# Fitting a nanobody to a polyketide cyclase family protein

The starting design was a 120-residue nanobody set against a Burkholderiales protein of the polyketide cyclase / dehydrase and lipid transport family. Every structure and binding effect described here was computed, and none was measured.

Target sequence: MAYFSHSILLNVGADKAWDALRDVGNLHTRLVRGFVVECEFDGSARLLTFANGVRTTERIVAISESNRRVSWSAISERIAHHNASAQVVPEGPGSCRFIWSVDVLPDSIAPSIEAMVQAGLQSIKLTLEQEGAV

Starting nanobody: QVQLQESGGGLVQAGGSLRLSCAASGRTISNFDMAWFRQTPGKEREFVAAIYSAVNLILYADSVKGRLTISRGNAKNTVSLQMNVLKPDDTAVYYCAAFDVSDYFGPPYWGQGTQVTVSS

The predicted pose of the binder on its target:
Amino acid sequence: MAYFSHSILLNVGADKAWDALRDVGNLHTRLVRGFVVECEFDGSARLLTFANGVRTTERIVAISESNRRVSWSAISERIAHHNASAQVVPEGPGSCRFIWSVDVLPDSIAPSIEAMVQAGLQSIKLTLEQEGAV
Amino acid sequence: QVQLQESGGGLVQAGGSLRLSCAASGRTISNFDMAWFRQTPGKEREFVAAIYSAVNLILYADSVKGRLTISRGNAKNTVSLQMNVLKPDDTAVYYCAAFDVSDYFGPPYWGQGTQVTVSS
Repeated sequence: MAYFSHSILLNVGADKAWDALRDVGNLHTRLVRGFVVECEFDGSARLLTFANGVRTTERIVAISESNRRVSWSAISERIAHHNASAQVVPEGPGSCRFIWSVDVLPDSIAPSIEAMVQAGLQSIKLTLEQEGAV
Repeated sequence: QVQLQESGGGLVQAGGSLRLSCAASGRTISNFDMAWFRQTPGKEREFVAAIYSAVNLILYADSVKGRLTISRGNAKNTVSLQMNVLKPDDTAVYYCAAFDVSDYFGPPYWGQGTQVTVSS
């Protein structure tokens, strides 16, 4: 499967979730604490170190304030094509839905990336719903 | 190059417990991030829980938090899923998955699955 999309309900307001998502150079402290442990951002691309030691470069493609959406592309020798987006959609007072969508080639790596996305969504929920989270 | 075999599935009454085990052979699980997924007929495979090899990071799907516990036994080269307070909605085939940290974007290794059936 070359396309998938997953979402999770967050018990925080859309503005809080968006403020964390749009701060693309600080995802390791603000969005996915413990899942990503380092982030080096140069203004256009971020070099991430995941908790398992994997390092990945992600080029930031777009940040849309009006749509509360960020898109990026992961770069790796195993990836022929990758585009991902994250979007925050309000779902009532004090809650929102965080939607993470991916287009990827080849099909053979899609299950691994999908598993990372699903785990990442859980980390986002833990990070944003914790007292003191920024 | 790693083979995974699940065990511990079966029929249980609602509110009951089961412990699933995933035995790995061929390589040690210390080089893998380990996860459990589940699938019901006609639905997409659903993430359940993951445990990361190099750090003390454990993640759960919302639908199972507080009821299911993933753990790793490196000495036995196994990963386990303790399932408590089971509900009919937990009925599924449960799959163990291994993601090689040295080839993380490669295809995962999957077990054959074990059936869990929760009767009301």

Numbering runs sequentially along each chain and follows no antibody scheme.

All three of the nanobody's binding loops, or CDRs, met the target. In CDR1, Asp33 hydrogen-bonded to target Asn52. In CDR2, Tyr52, Leu57 and Leu59 gathered around target Phe35. In CDR3, Asp103 formed a salt bridge with target Arg78, Tyr104 lay against target Val54 and Met116, and Phe105 occupied a patch that included target Ile79 and Ile113. The framework contributed too, resting Phe37 and Phe47 on the target helix that carries Ala115 and Gln122.

## CDR2 and the CDR3 aromatics

The first step combined V55L in CDR2 with Y104F and F105A in CDR3. Modelled in complex with the target, the variant was seemingly a weaker binder than the starting design, which remained the parent sequence, the one on which mutations were built. No reliable pose emerged. Alanine removed the ring that had reached from target Thr56 to Met116, a plausible cost, although the three mutations could not be judged separately.

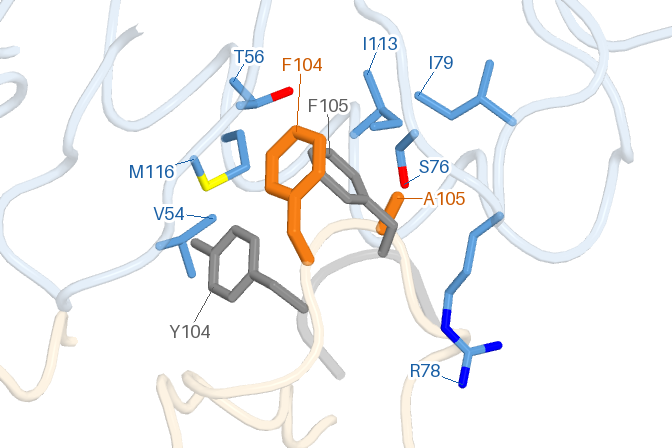
F105A and Y104F near target Val54, Ile79 and Met116, with old side chains in gray, new ones in orange and target residues in blue. Dashes in these pictures mark polar contacts in a single prediction; a bond that most other predictions lack is treated as absent in the text.

The Y104K variant's affinity was estimated to be lower than that of the parent sequence. Tyrosine had covered target Val54 and Met116, while the lysine variant could not be placed with confidence. A charged group was probably a poor match for those nonpolar neighbours.

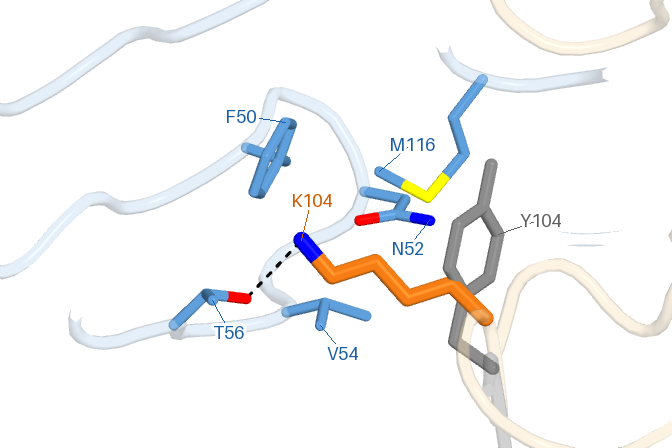
Y104K among target Phe50, Asn52, Val54, Thr56 and Met116.

Y52I, in CDR2, was predicted to make the binder superior to the parent sequence, and it was carried forward. Isoleucine gave up the tyrosine's contact with target Phe35 and only grazed Asn52 and Ala119. Meanwhile, binder Tyr104 settled against target Ser112 and took over a backbone hydrogen bond to it from binder Gly106. The contacts at position 52 did not themselves explain the gain.

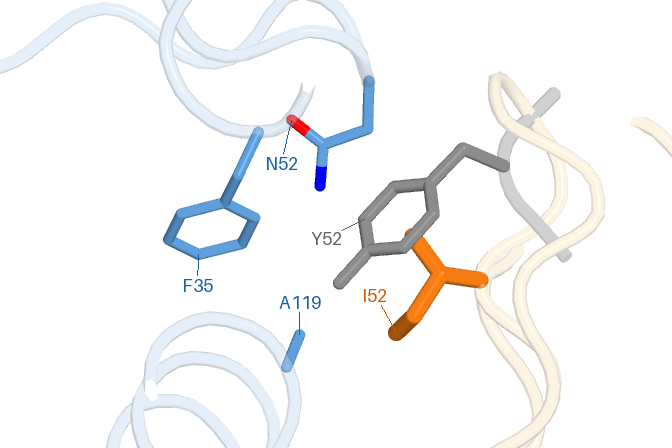
Y52I beside target Phe35, Asn52 and Ala119.

The next step brought I52F, S53A and Y104F, and the modelled complex suggested a stronger binder. All three entered the parent sequence. Phe52 restored contact with target Phe35, while position 53 had no steady partner before or after. Phe104 kept target Val54 and Met116 but let go of Ser112.

The pose also shifted, bringing binder Phe37, Phe47 and Leu59 against target Ala115, Ala119 and Phe35, respectively. Better nonpolar packing may have helped, but no single mutation could take the credit.

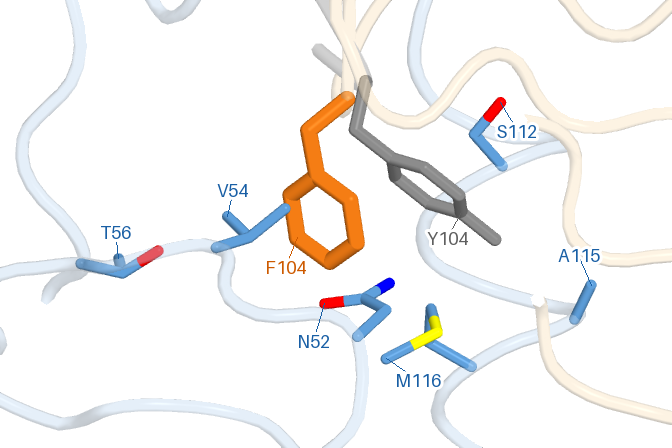
Y104F with target Val54, Ser112, Met116 and their neighbours.

## The CDR2 leucines

With L57M and L59K in CDR2 and V101W in CDR3, estimated affinity fell far below that of the parent sequence. Leu57 had touched target Gly34 and Phe35, Leu59 had met target Phe35, Ala119 and Ser123, and Val101 had leaned on target Asn52. The variant had no dependable pose. Burying a charge at 59 or adding bulk at 101 could each have been costly.

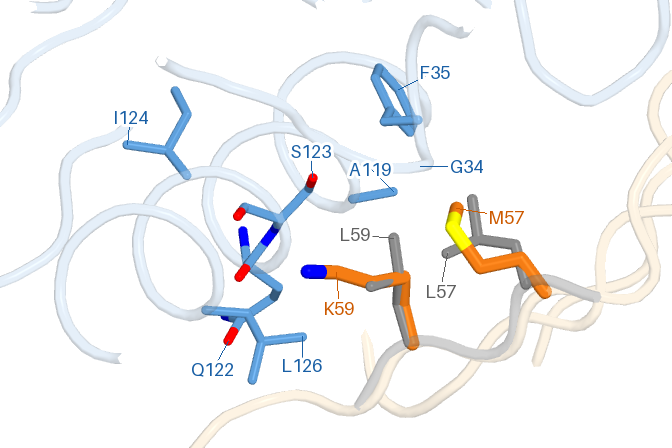
L59K and L57M, laid onto the earlier design's pose, near target Gly34, Phe35, Ala119 and Ser123.

## Around target Arg78 and Ile79

Together, the CDR3 mutations F104L, F105W and P108L were expected to make the binder inferior to the parent sequence. Leu104 added target Phe50 and Thr56 to that position's contacts, Trp105 added target Ala74, and Leu108 traded target Pro111 for Ser112. Elsewhere, binder Phe99 gained target Met116 and binder Leu59 lost target Phe35. These changes offered no clear explanation, a reminder that touching more of a target need not mean fitting it better.

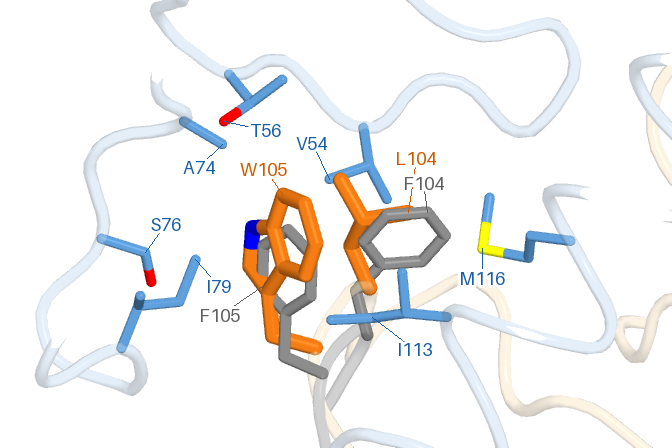
F105W and F104L among target Val54, Thr56, Ala74, Ile79 and Met116.

Modelled on the target, the D103N variant appeared to bind more weakly. Aspartate had formed a salt bridge with target Arg78, which asparagine hardly reached, and binder Leu59 slipped off target Phe35. Because asparagine is nearly the same size but neutral, this single mutation suggested that the negative charge mattered.

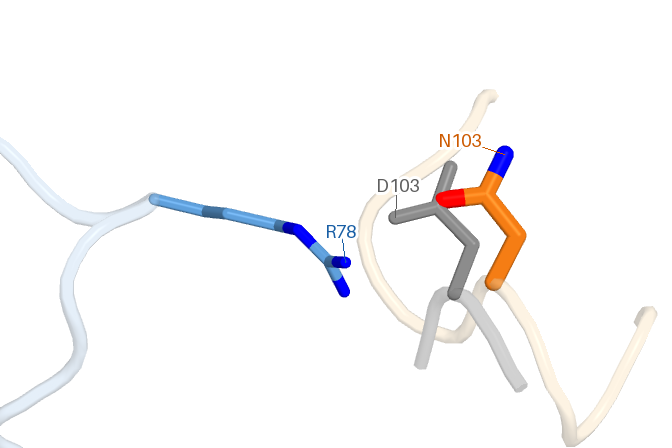
D103N opposite target Arg78.

Affinity for the variant carrying D33S, F105H and G106Y was estimated to be much lower than for the parent sequence. Asp33 had hydrogen-bonded to target Asn52, Phe105 had nestled against target Ile79 and Ile113, and Gly106 had made a backbone hydrogen bond to target Ser112. With no trustworthy pose, the cause stayed open among a shorter polar group, a more polar ring and new bulk in the loop.

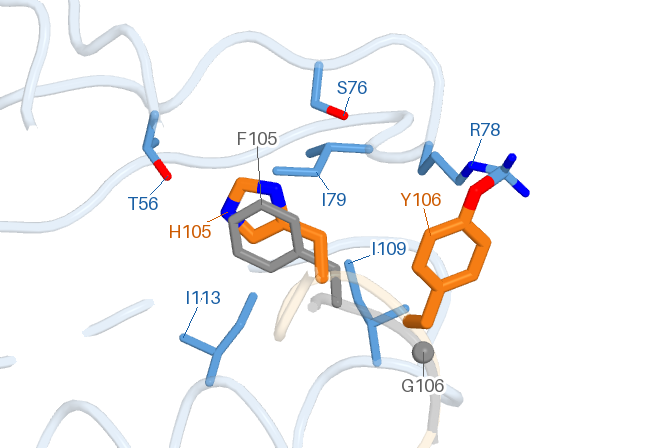
F105H and G106Y near target Arg78, Ile79, Ile109 and Ile113.

V55T with F105L was predicted to make the binder far superior, and the pair joined the parent sequence. In CDR2, Val55 had lacked a steady partner, whereas Thr55 touched target Ala51 and hydrogen-bonded to its backbone. Leu105 kept target Arg78, Ile79 and Ile113 and exchanged Ser76 for Ile109. Binder Phe52 and Leu57 gained target Ala119 and Ala51, respectively, while binder Phe104 lost target Met116.

Threonine offers a hydroxyl on a valine-like shape, and leucine suits an isoleucine-rich patch, so either or both could have been responsible.

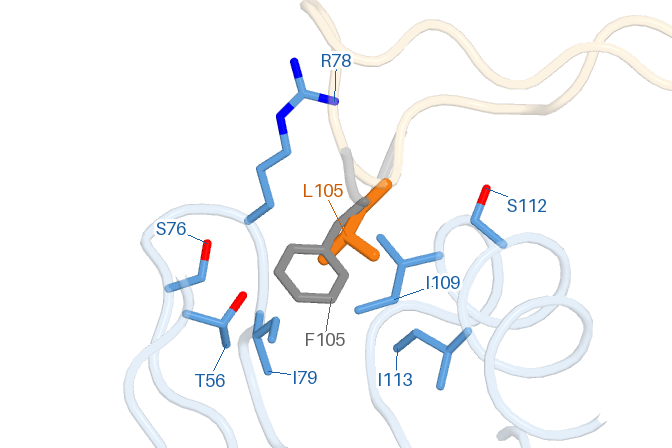
F105L among target Ser76, Arg78, Ile79, Ile109 and Ile113.

## Position 33 and the neighbouring loops

The D33F, D103P and L105I variant, modelled in the complex, seemed a far weaker binder. Phe33 abandoned the hydrogen bond to target Asn52 and lay against Phe35, Met116 and Ala119 in a shifted pose. Pro103 lost the salt bridge and merely brushed target Thr56, Ile105 held no steady contact, and binder Phe52 left target Phe35 and Ala119. The new packing apparently could not make up for so much disruption.

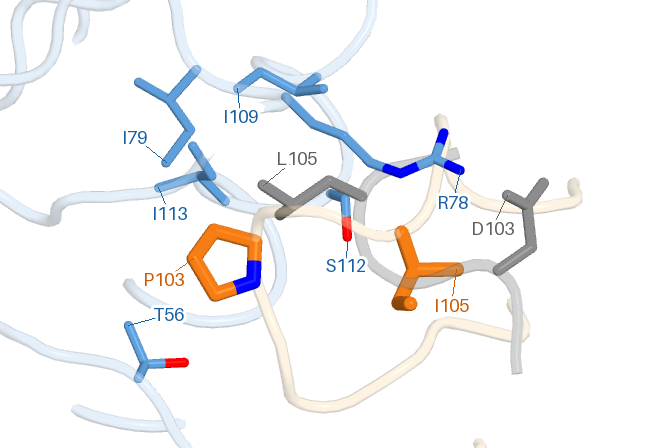
L105I and D103P near target Thr56, Arg78, Ile79 and Ile109.

Combining D33L, L59Y and G106T put estimated affinity far below that of the parent sequence. The binding geometry was uncertain, leaving only the old contacts as clues. Leucine's side chain could not reproduce the hydrogen bond to target Asn52, tyrosine may have crowded target Ala119, Gln122 and Ser123, and threonine may have strained the loop beside target Ser112.

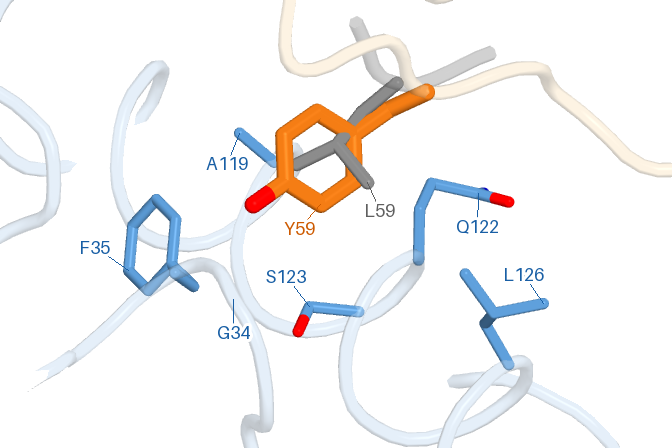
L59Y beside target Phe35, Ala119, Gln122 and Ser123.

D33L, L57F and L105V were expected to leave the binder greatly inferior to the parent sequence. No convincing placement was found. Besides removing the aspartate that had bonded to target Asn52, this step put a ring where Leu57 had met target Phe35 and Ala51. It also shortened the side chain facing the target's isoleucines, perhaps leaving a gap.

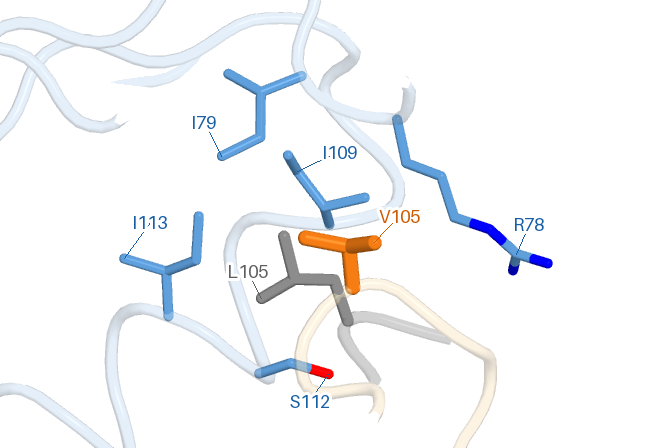
L105V with target Arg78, Ile79, Ile109, Ser112 and Ile113.

## Target Val54 and the helix face

In the modelled complex, the CDR3 pair F104Q and G106W seemed to weaken binding. Gln104 still touched target Val54, and Trp106 kept the backbone hydrogen bond to target Ser112, which binder Pro108 now also touched. Farther away, binder Phe52 lost target Ala119 and binder Leu59 lost target Gln122. A polar amide may have suited the valine less well than a ring did, but the local contacts did not reveal the cause.

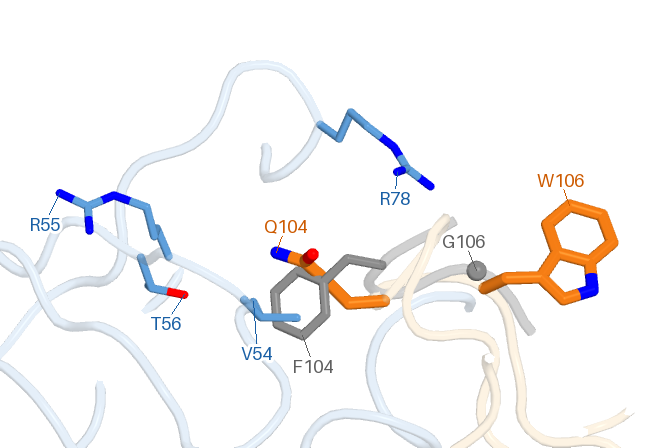
F104Q and G106W near target Val54, Arg55, Thr56 and Arg78.

For L59T with D103Q, the affinity estimate was far lower than that of the parent sequence. Thr59 met target Gln118 in place of Ala119, Gln122 and Ser123, and Gln103 replaced the salt bridge to target Arg78 with a hydrogen bond. The nanobody shifted against the helix, and its Asp33 lost hold of target Asn52. The missing charge fitted the lesson of D103N, although the smaller, more polar residue at 59 may also have contributed.

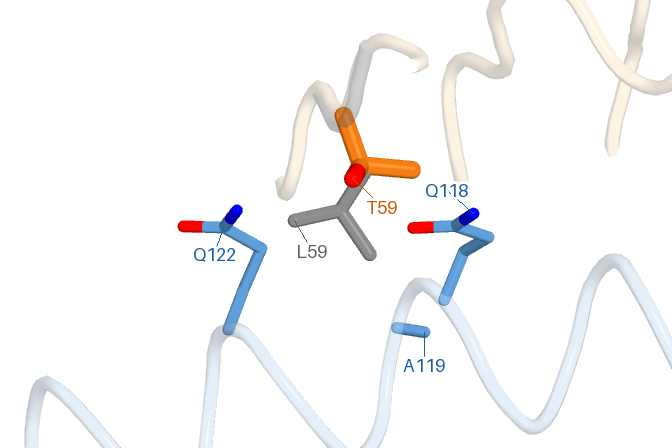
L59T near target Gln118, Ala119 and Gln122, with the old binder laid onto the new pose.

F99N and L105F, both in CDR3, were predicted to make the binder far inferior to the parent sequence. Phe99 had rested on target Ser112 and Ala115, a surface that a small, polar asparagine would probably cover poorly. Phenylalanine at 105 had allowed a defined pose in earlier designs, whereas this variant had none that could be trusted. That cast suspicion on F99N without isolating it.

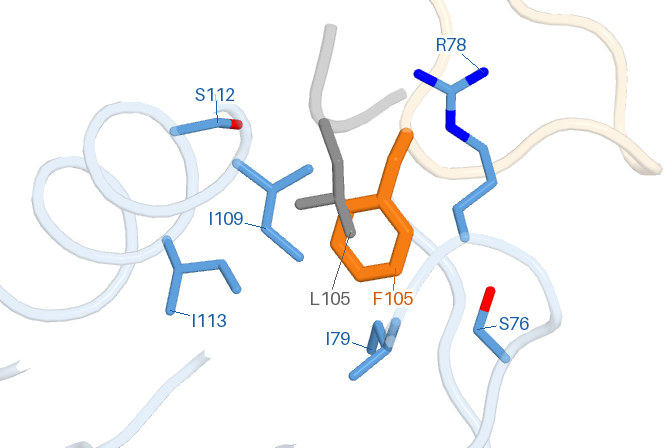
L105F among target Ser76, Arg78, Ile79, Ile109 and Ile113.

The F104W variant, modelled with the target, was seemingly no different as a binder, and the parent sequence kept phenylalanine. Tryptophan held on to target Val54 and extended to Thr56, while binder Leu59 lost target Gln122. The site appeared to have room for a larger ring without rewarding it.

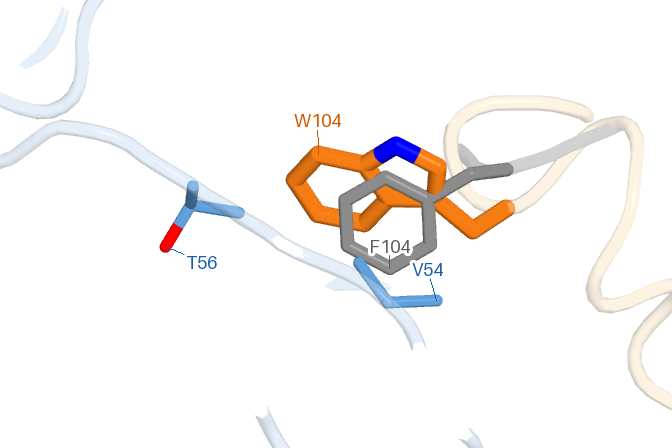
F104W beside target Val54 and Thr56.

With F99R and L105N, affinity was estimated to be much lower than that of the parent sequence. The complex could not be modelled reliably. Arginine brought a charge where phenylalanine had covered target Ser112 and Ala115, and asparagine brought an amide where leucine had met target Ile79, Ile109 and Ile113. Both are costly to take out of water without suitable partners, which may explain the result.

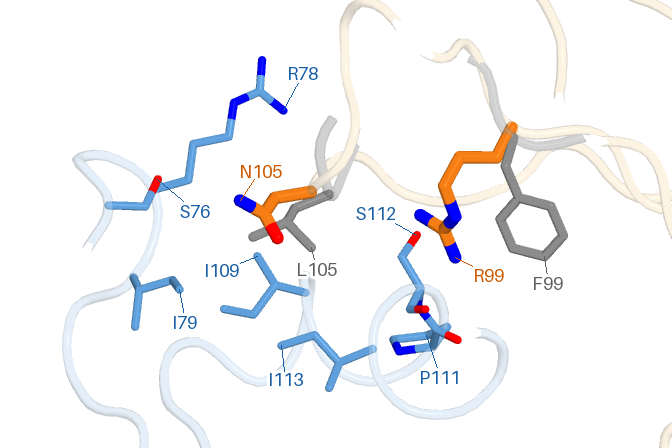
L105N and F99R, laid onto the earlier design's pose, near target Ile79, Ile109, Ser112 and Ile113.

## The whole interface

The best design was the one produced by the V55T and F105L step. It differed from the start by Y52F, S53A, V55T, Y104F and F105L, had a confidently modelled interface, and was predicted to bind far better.

Final nanobody: QVQLQESGGGLVQAGGSLRLSCAASGRTISNFDMAWFRQTPGKEREFVAAIFAATNLILYADSVKGRLTISRGNAKNTVSLQMNVLKPDDTAVYYCAAFDVSDFLGPPYWGQGTQVTVSS

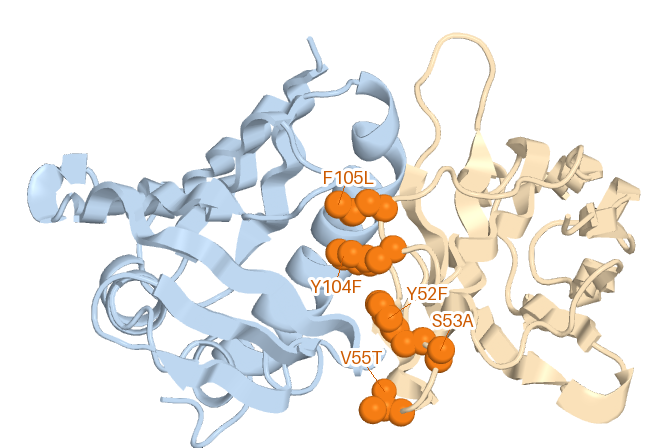
The final complex, with the target in pale blue, the binder in pale orange and side chains that differ from the start as orange spheres.

The predictions favored a largely nonpolar binding face with a few well-placed polar groups. The clearest polar preference was a negative charge at binder position 103, opposite target Arg78. The best design also had Asp33 hydrogen-bonded to target Asn52 and Thr55 to the backbone of target Ala51, although neither position was mutated alone.

For packing, the favored binder placed Phe52 and Leu57 against target Phe35, and Leu59 and Phe99 along the target helix beside framework Phe37 and Phe47. It offered target Val54 an aromatic ring from position 104, where phenylalanine and tryptophan did about equally well, and met the target's isoleucine patch with Leu105.

On single-mutation evidence, the predictions argued against neutralizing binder Asp103 or putting lysine at 104. More tentatively, since these mutations came in combinations, they disfavored replacing Asp33, enlarging Gly106, putting polar or charged residues at 59 or 99, and swapping Leu105 for a smaller, beta-branched, polar or aromatic side chain.